# Side-chain changes in a minibinder for a HicB-like antitoxin

The target is a HicB-like antitoxin domain-containing protein from Bacillales.

Target sequence: MIKAYTYPVIFALEDTETDEGDFPVYIRIPDLMDAGFSFAASAGNTEDDILAIASDCMKMSLADGLRRDLQAPIASKLDNVDLKRHLSRYDDEDINLKSIAIEWIKTEV

Starting binder sequence: MEIIIFERGGNTYEIITEPIIFDGKERWLATLYIYDADGNLLKERQIIFKYEQDMKDYVAEIINQ

Computed backbone of the complex, before any changes:
């Protein structure tokens, strides 16, 4: 049975232009990451269909975790999304970000 | 805090902007809500910008779609 899931997704735009003239975008799904789901992070750039990448990322993460009998977490409300916990890639410095966006992304699994 | 409300194509757009402190630094927050004619929430998005002008450009882009 196909079921719909909606989670807040963090999109972090790096303030460092690539050689191709676009900017990296990091994708994080904190509720899935906190619940122990694999594949709940991805990346793209400003030339990609980044919303589609985020939806596919969420779909893969949920498909894997639900197959392993993990429970789909309750989606956080906007005020409860921790923007820093899942964005640090480097222990000794933060990524130089131009913007951080939160958007609710729906997928079907 | 500034609030901009307008209607387009039967939907109601609400844009809320404000300066904030994020990670000890001044940033600019924009929150977008879009509702259909029945009052159902269609879209919710929040963006924290490093630069105030980028926030203003985003708001202008939404208004001028």
């Amino acid at each position: 049975m196909i079921k719909a899931y909606t989670y807040p997704v963090i999109f972090a735009l790096e303030d460092t232009e690539t050689d191709e003239g676009d900017f990296p975008v990091y994708i994080r799904i904190p509720d899935l990451m906190d619940a122990g789901f694999s594949f709940a992070a991805s990346a793209g750039n400003t030339e990609d269909d980044i919303l589609a990448i985020a939806s596919d990322c969420m779909k893969m993460s949920l498909a894997d975790g639900l197959r392993r009998d993990l429970q789909a977490p309750i989606a956080s409300k906007l005020d409860n999304v921790d923007l820093k916990r899942h964005l640090s890639r480097y222990d000794d410095e933060d990524i130089n970000l131009k913007s951080i966006a939160i958007e609710w992304i729906k997928t079907e699994v | 805090m500034e609030i901009i409300i307008f209607e387009r194509g039967g939907n109601t757009y609400e844009i809320i902007t404000e300066p904030i402190i994020f990670d000890g630094k001044e940033r600019w927050l924009a929150t977008l809500y879009i509702y259909d004619a029945d009052g159902n929430l269609l879209k919710e998005r929040q963006i924290i910008f490093k630069y105030e002008q980028d926030m203003k450009d985003y708001v202008a882009e939404i208004i001028n779609q």

All structures and binding effects described here are computed estimates that would need to be confirmed by experiment.

## The binder's fourth strand and the loop beyond it

Trial 1 applied R45K/Q46G/F49D to the starting binder, the first baseline. R45 had formed a salt bridge with target E103, Q46 had packed against target L78, and F49 had rested on target S99. Predicted binding was greatly reduced. K45 kept the bridge and G46 kept a backbone hydrogen bond to target I102, but the L78 contact vanished and D49 only grazed the target. Lost packing, plus glycine's flexibility in a strand, probably contributed.

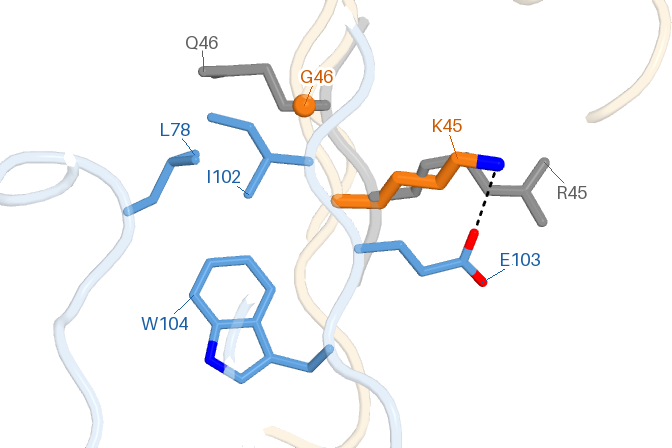
Q46G and R45K near target L78, I102 and E103, with old side chains gray, new ones orange and target residues blue. These views use one predicted model apiece and draw its polar contacts as dashes; the description keeps to bonds found in a majority of the models.

Trial 2 tested E44I/Q46R/I47T, where the original residues lay against target W104, L78 and A101, respectively. The calculation favored this combination, and it became the baseline. All those contacts survived, and R46 added a salt bridge to target D79. Arginine can pack with its hydrocarbon stem while its tip pairs with an acid, which may have helped, though no change was tested alone.

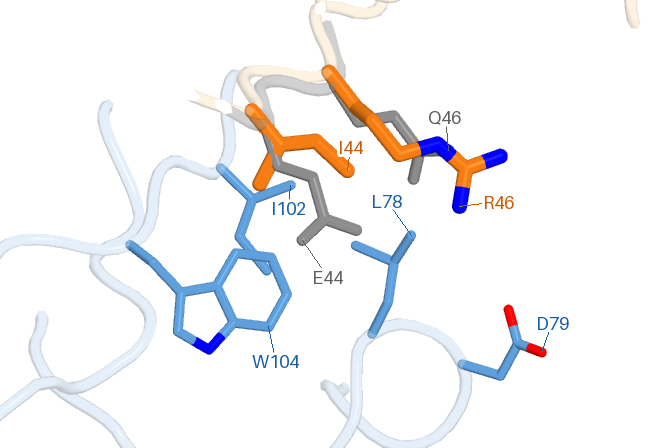
Q46R and E44I beside target L78, D79, I102 and W104.

Trial 3 introduced K50E/Y51K/D54E. K50 had a salt bridge to target D15, hydrogen bonds to target N96 and the K98 backbone, and packing against K98. Y51 also hydrogen-bonded to D15, while D54 paired with K98. The variant was predicted to bind far more weakly and could not be placed reliably on the target. Putting an acid at position 50, near D15, plausibly replaced attraction with repulsion.

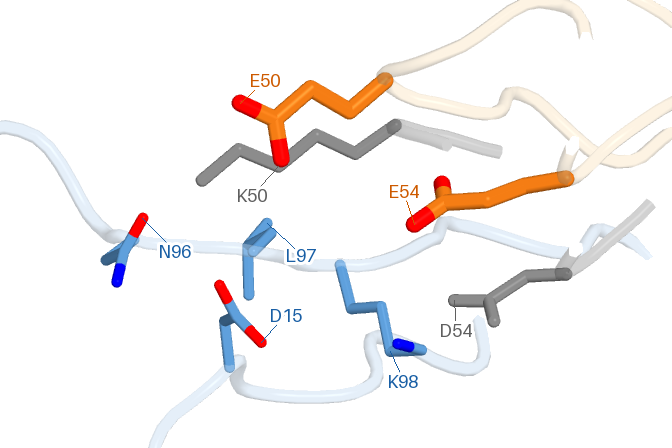
K50E and D54E with target D15, N96, L97 and K98.

In trial 4, K43R/R46E/K50Q replaced residues that had bridged to target E103, D79 and D15, respectively. The set was computed to be very unfavorable. R43 preserved its bridge, but E46 and Q50 did not, and binder Y51 also let go of D15. Glutamine still hydrogen-bonded to target N96, suggesting that polarity was an incomplete substitute for charge, while E46 may have been repelled by D79.

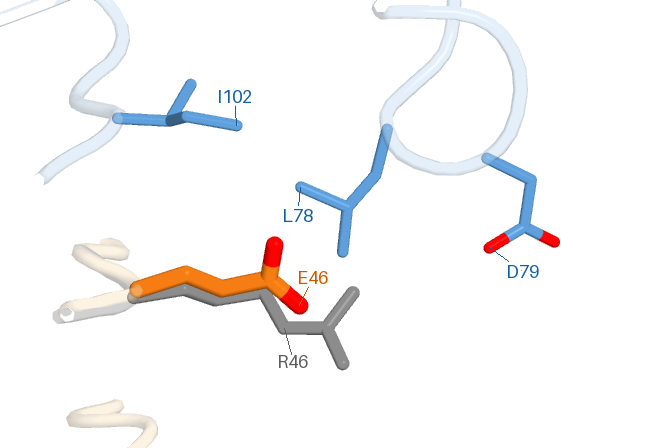
R46E beside target L78, D79 and I102.

Trial 5 combined R45V/I48L/K50H. R45 and K50 had paired with target E103 and D15, and I48 had met target I100 through both packing and a backbone hydrogen bond. The calculation strongly disfavored the result and gave no dependable binding geometry. Valine is uncharged and histidine usually so, making the loss of those charge pairs a likely cause. Leucine also suits strands less well than isoleucine.

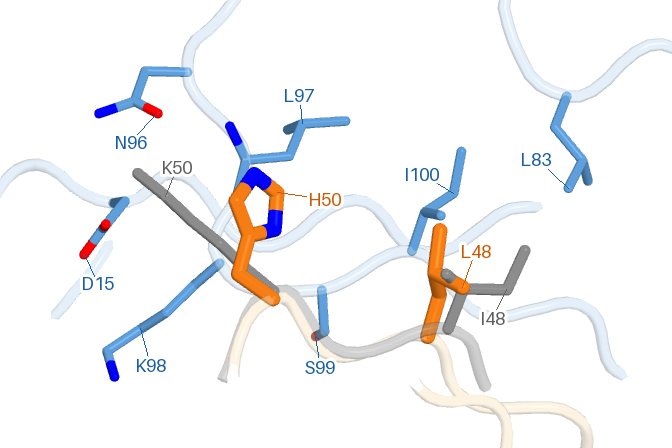
I48L and K50H, laid onto the earlier design's pose, near target D15, L83, K98 and I100.

Trial 6 made the changes F22Y/T47P. F22, on the binder's second strand, had touched target L83 and K84, and T47 had touched target A101. This pair was predicted to be very harmful, with the binder's position left uncertain. Proline lacks a backbone NH and fits poorly within a sheet, so it may have distorted the strand that pairs with the target. The tyrosine's effect could not be separated.

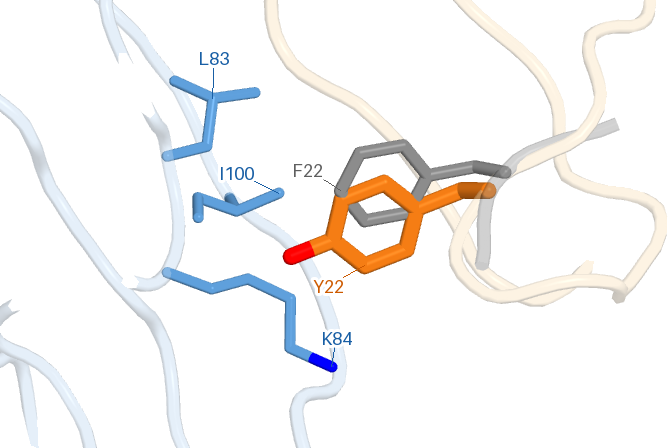
F22Y, laid onto the earlier design's pose, beside target L83, K84 and I100.

## The charged contacts along the target's strand

Trial 7 brought in K43A/I48Q/Y51K, where the old side chains had bridged to target E103, packed on target I100 and hydrogen-bonded to target D15, respectively. Predicted binding fell sharply. A43 scarcely reached E103, Q48 kept only its backbone bond, and K51 found no lasting partner. Binder K50 also lost its links to target D15 and K98, hinting that this loop depended on its neighbors for positioning.

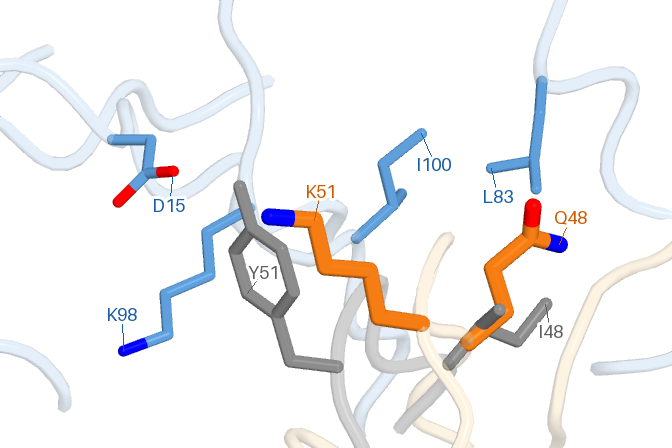
I48Q and Y51K with target D15, L83, K98 and I100.

Trial 8 shortened side chains with R45A/R46A/Y51G. The arginines had paired with target E103 and D79, R46 had also leaned on target L78, and Y51 had bonded to target D15. The trimmed binder was predicted to bind much more weakly. A45 still touched E103, but A46 retained only its backbone bond and G51 made no stable contact. Even the unchanged K50 lost its D15 bridge. Backbone pairing apparently could not make up for the missing side-chain interactions.

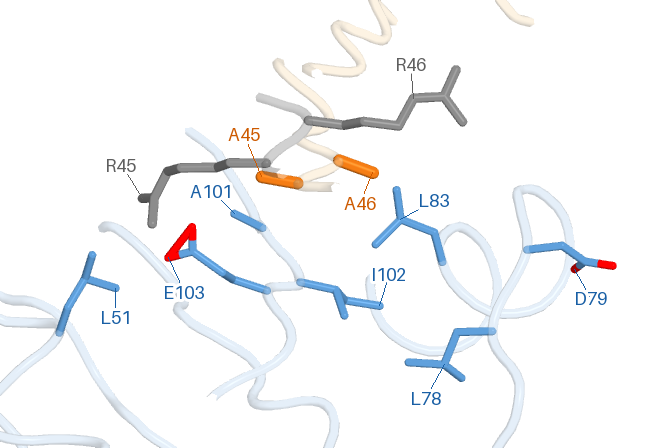
R46A and R45A near target L78, D79, I102 and E103.

Trial 9 exchanged rings through F49H/Y51W. F49 had covered target S99, and Y51 had offered a hydrogen bond to target D15. These changes were computed to be highly unfavorable. Both new rings merely brushed the target, and binder I48 stopped packing on target I100. Histidine is smaller and more polar than phenylalanine, and tryptophan places its hydrogen-bond donor differently from tyrosine, so aromatic character alone seemed insufficient.

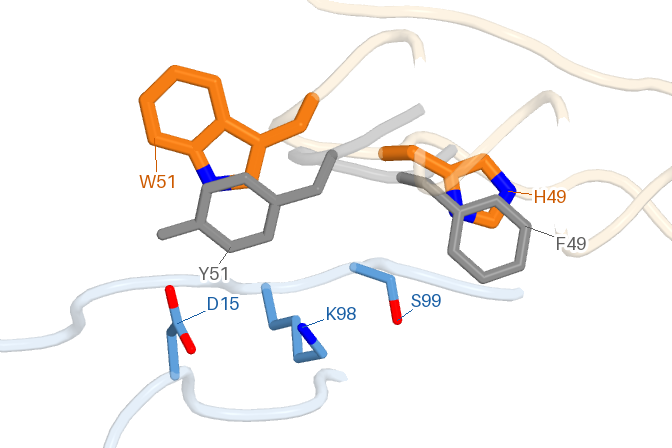
F49H and Y51W near target D15, K98 and S99.

Trial 10 tried K43A/R45N/D54W. K43 and R45 had both bridged to target E103, and D54, in the binder's helix, had bridged to target K98. Predicted binding was severely reduced, and no trustworthy arrangement of the complex emerged. None of the replacements carries a charge, so the binder had probably lost electrostatic anchors at both ends of the paired strand.

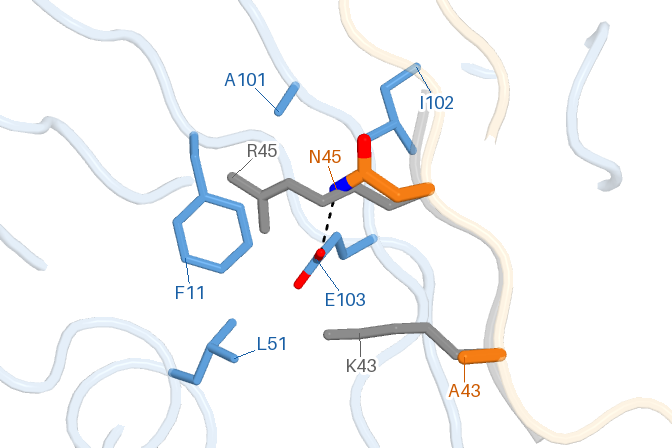
R45N and K43A with target A101, I102 and E103.

Trial 11 paired D38N/R46V. D38 sat in a loop with no regular target contact, while R46 touched target L78 and bridged to D79. The pair was predicted to be helpful and was carried forward as the baseline. V46 gave up the bridge but kept the L78 packing and the backbone bond to target I102, and N38 stayed clear of the target. The D79 bridge was therefore dispensable in this setting. Valine's preference for strands, or one less negative charge facing an acidic target, might explain the gain, but the contacts did not.

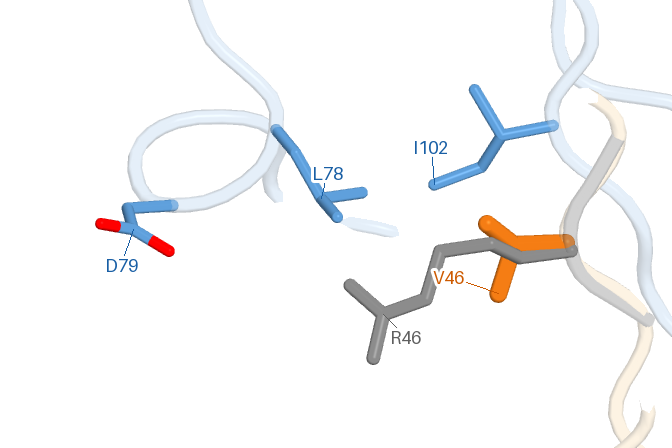
R46V beside target L78, D79 and I102.

## The packing around target S99, L83 and W104

Trial 12 examined D23E/F49V/K50M. D23 had packed and paired with target K84 while lying near the like-charged target D94. F49 had contacted target S99, and K50 had bonded to target D15, N96 and K98. The calculation disfavored this variant. E23 kept the bridge without the packing, and V49 hardly reached the target. M50 lost the D15 and N96 bonds but packed against target L97, K98 and I100. That nonpolar contact may have offset some of the losses.

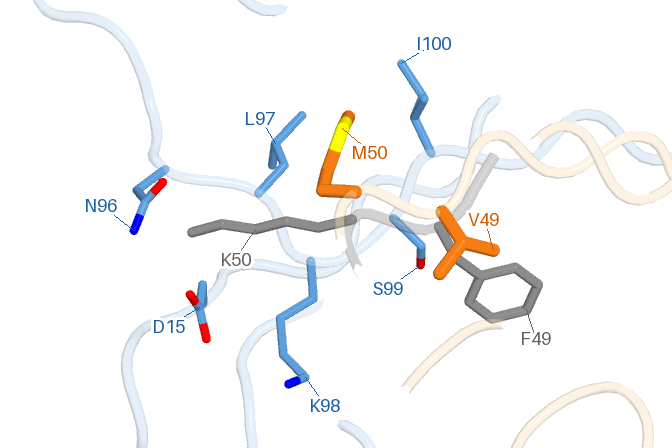
K50M and F49V with target D15, N96, L97, K98, S99 and I100.

Trial 13 used I44Y/T47L/F49H, at positions that had packed on target W104, A101 and S99, respectively. The combination was predicted to be very harmful. No reliable pose was obtained, so there were no contacts to explain it. Replacing the β-branched isoleucine and threonine with larger residues may have crowded the interface, and F49H had also been part of the disfavored trial 9.

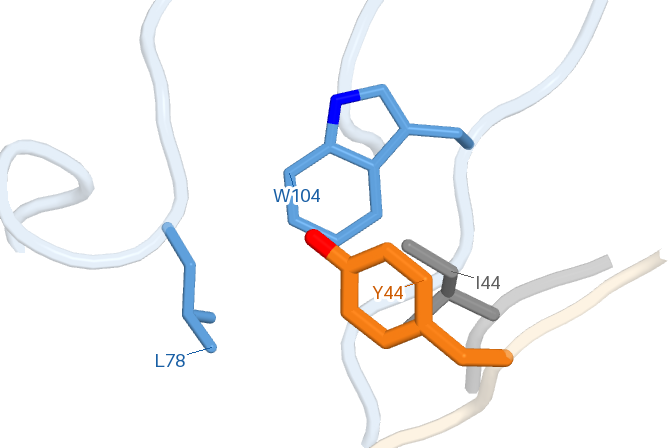
I44Y beside target L78 and W104.

In trial 14, the changes were F22L/K43G. In this baseline, F22 rested on target L83 and K43 paired with target E103. The resulting binder was predicted to bind far more weakly. G43 lost touch with the target, L22 shifted onto target K84 and L87, and binder V46 moved from target L78 to L83. Both the missing bridge and the rearranged packing could have contributed.

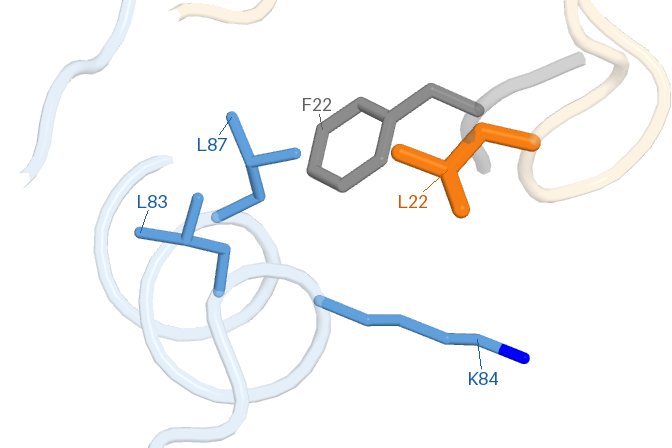
F22L near target L83, K84 and L87.

Trial 15 tested F22L/Y51F. F22 had contacted target L83, and Y51 had hydrogen-bonded to target D15 and packed on target K98. The calculation strongly disfavored this pair. L22 again moved to target K84 and L87, F51 had no persistent contact, and binder K50 and D54 lost their salt bridges. The tyrosine hydroxyl may have organized this polar cluster, although F22L, shared with trial 14, could also have been responsible.

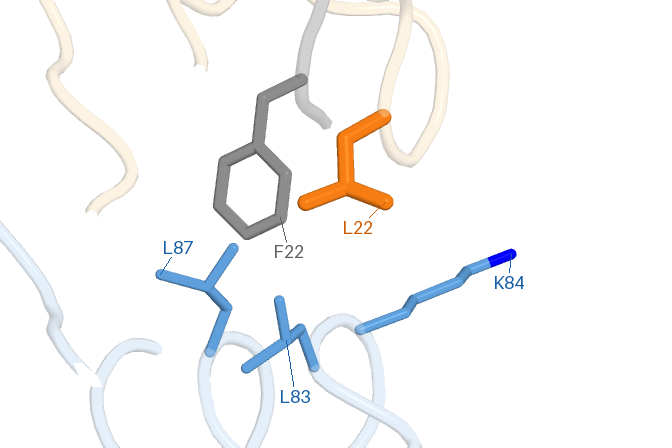
F22L with target L83, K84 and L87.

Trial 16 introduced I44A/T47A/F49Y, replacing residues that lay on target W104, A101 and S99, respectively. Predicted binding was reduced. Each new residue touched the same partner as before, so the contacts offered no clear explanation. Alanine buries less surface and favors strands less than isoleucine or threonine, which may have mattered.

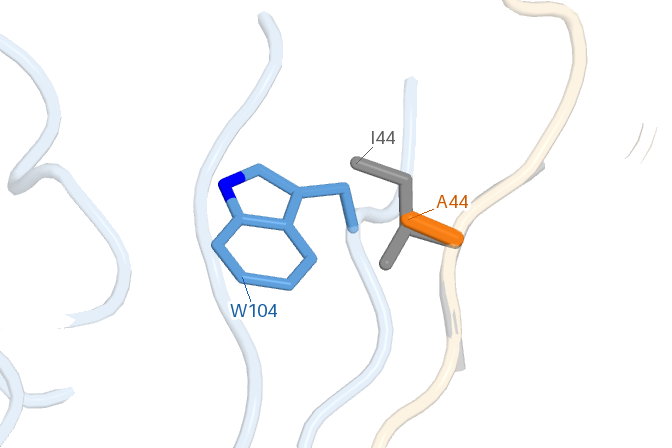
I44A beside target W104.

## The patch at target L78 and D79

Trial 17 combined M1P/I44E/V46R. M1 had no stable target contact, I44 packed on target W104, and V46 packed on target L78. This variant was predicted to bind more tightly and became the baseline. P1 remained off the interface, while the restored E44 hydrogen-bonded to W104 and packed on L78. R46 now lay against target I102, keeping its backbone bond there without bridging to D79. Since these changes reversed ones from earlier favored sets, the value of each residue probably depended on its companions.

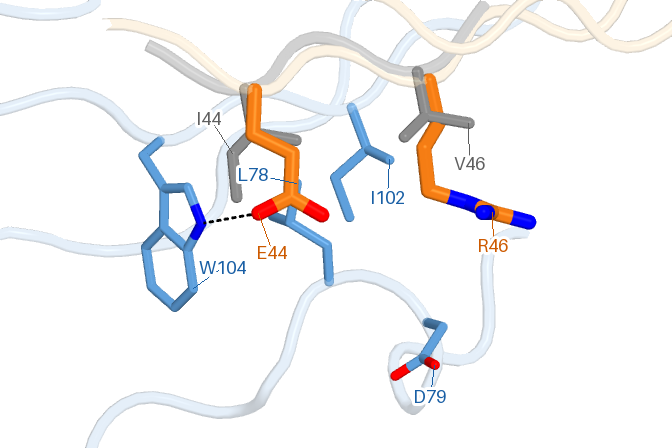
V46R and I44E with target L78, D79, I102 and W104.

Trial 18 applied E26T/R46E/K56L. E26 and K56 had no consistent target partners, whereas R46 packed on target I102 and bonded to its backbone. The set was computed to be very unfavorable. T26 and L56 stayed off the target, and E46 kept the backbone bond but lost the packing. As in trial 4, an acid near target D79 was a plausible liability, though the other changes could have affected the binder's fold.

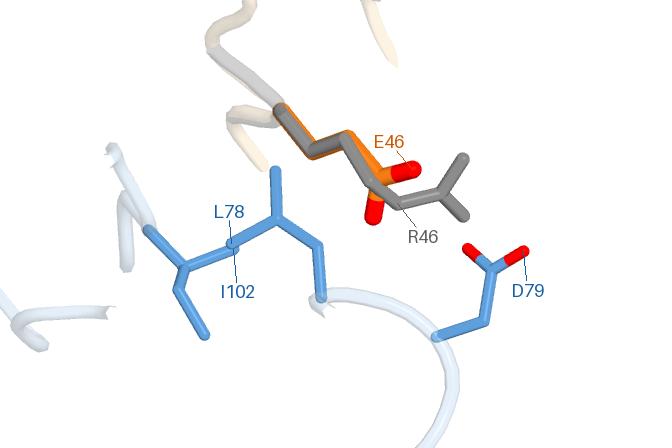
R46E near target L78, D79 and I102.

## The whole interface

The best design came from trial 17 and differed from the start by M1P/D38N/Q46R/I47T. It was predicted to bind far more tightly than the starting binder, and its modelled interface was well defined.

Final binder sequence: PEIIIFERGGNTYEIITEPIIFDGKERWLATLYIYDANGNLLKERRTIFKYEQDMKDYVAEIINQ

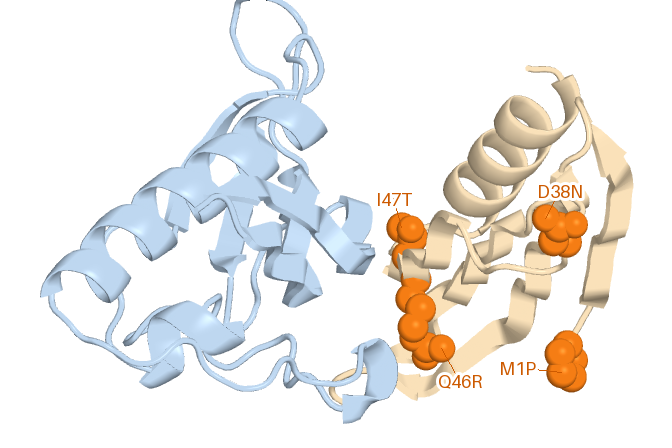
The final complex, with the target pale blue, the binder pale orange and side chains that differ from the start shown as orange spheres.

Because changes always came in groups, the preferences at single positions are inferences. The predictions favor a binder strand that pairs through the backbones of positions 46, 48 and 50 with target I102, I100 and K98. They also favor complementary charges around it: basic residues at 43 and 45 for target E103, lysine at 50 and a tyrosine hydroxyl at 51 for target D15, and acids at 54 and 23 for target K98 and K84.

For packing, the predictions favor phenylalanine at 22 against target L83 and at 49 against target S99, with isoleucine at 48 and a β-branched residue at 47 over target A101. Position 44 accepted glutamate or isoleucine beside target W104. Position 46 accepted arginine or valine, each able to pack on target L78 or I102. The calculations argue against an acid at 46 or 50, proline or glycine in the pairing strand, and replacements that strip the E103 or D15 contacts of their charge or hydrogen bonds.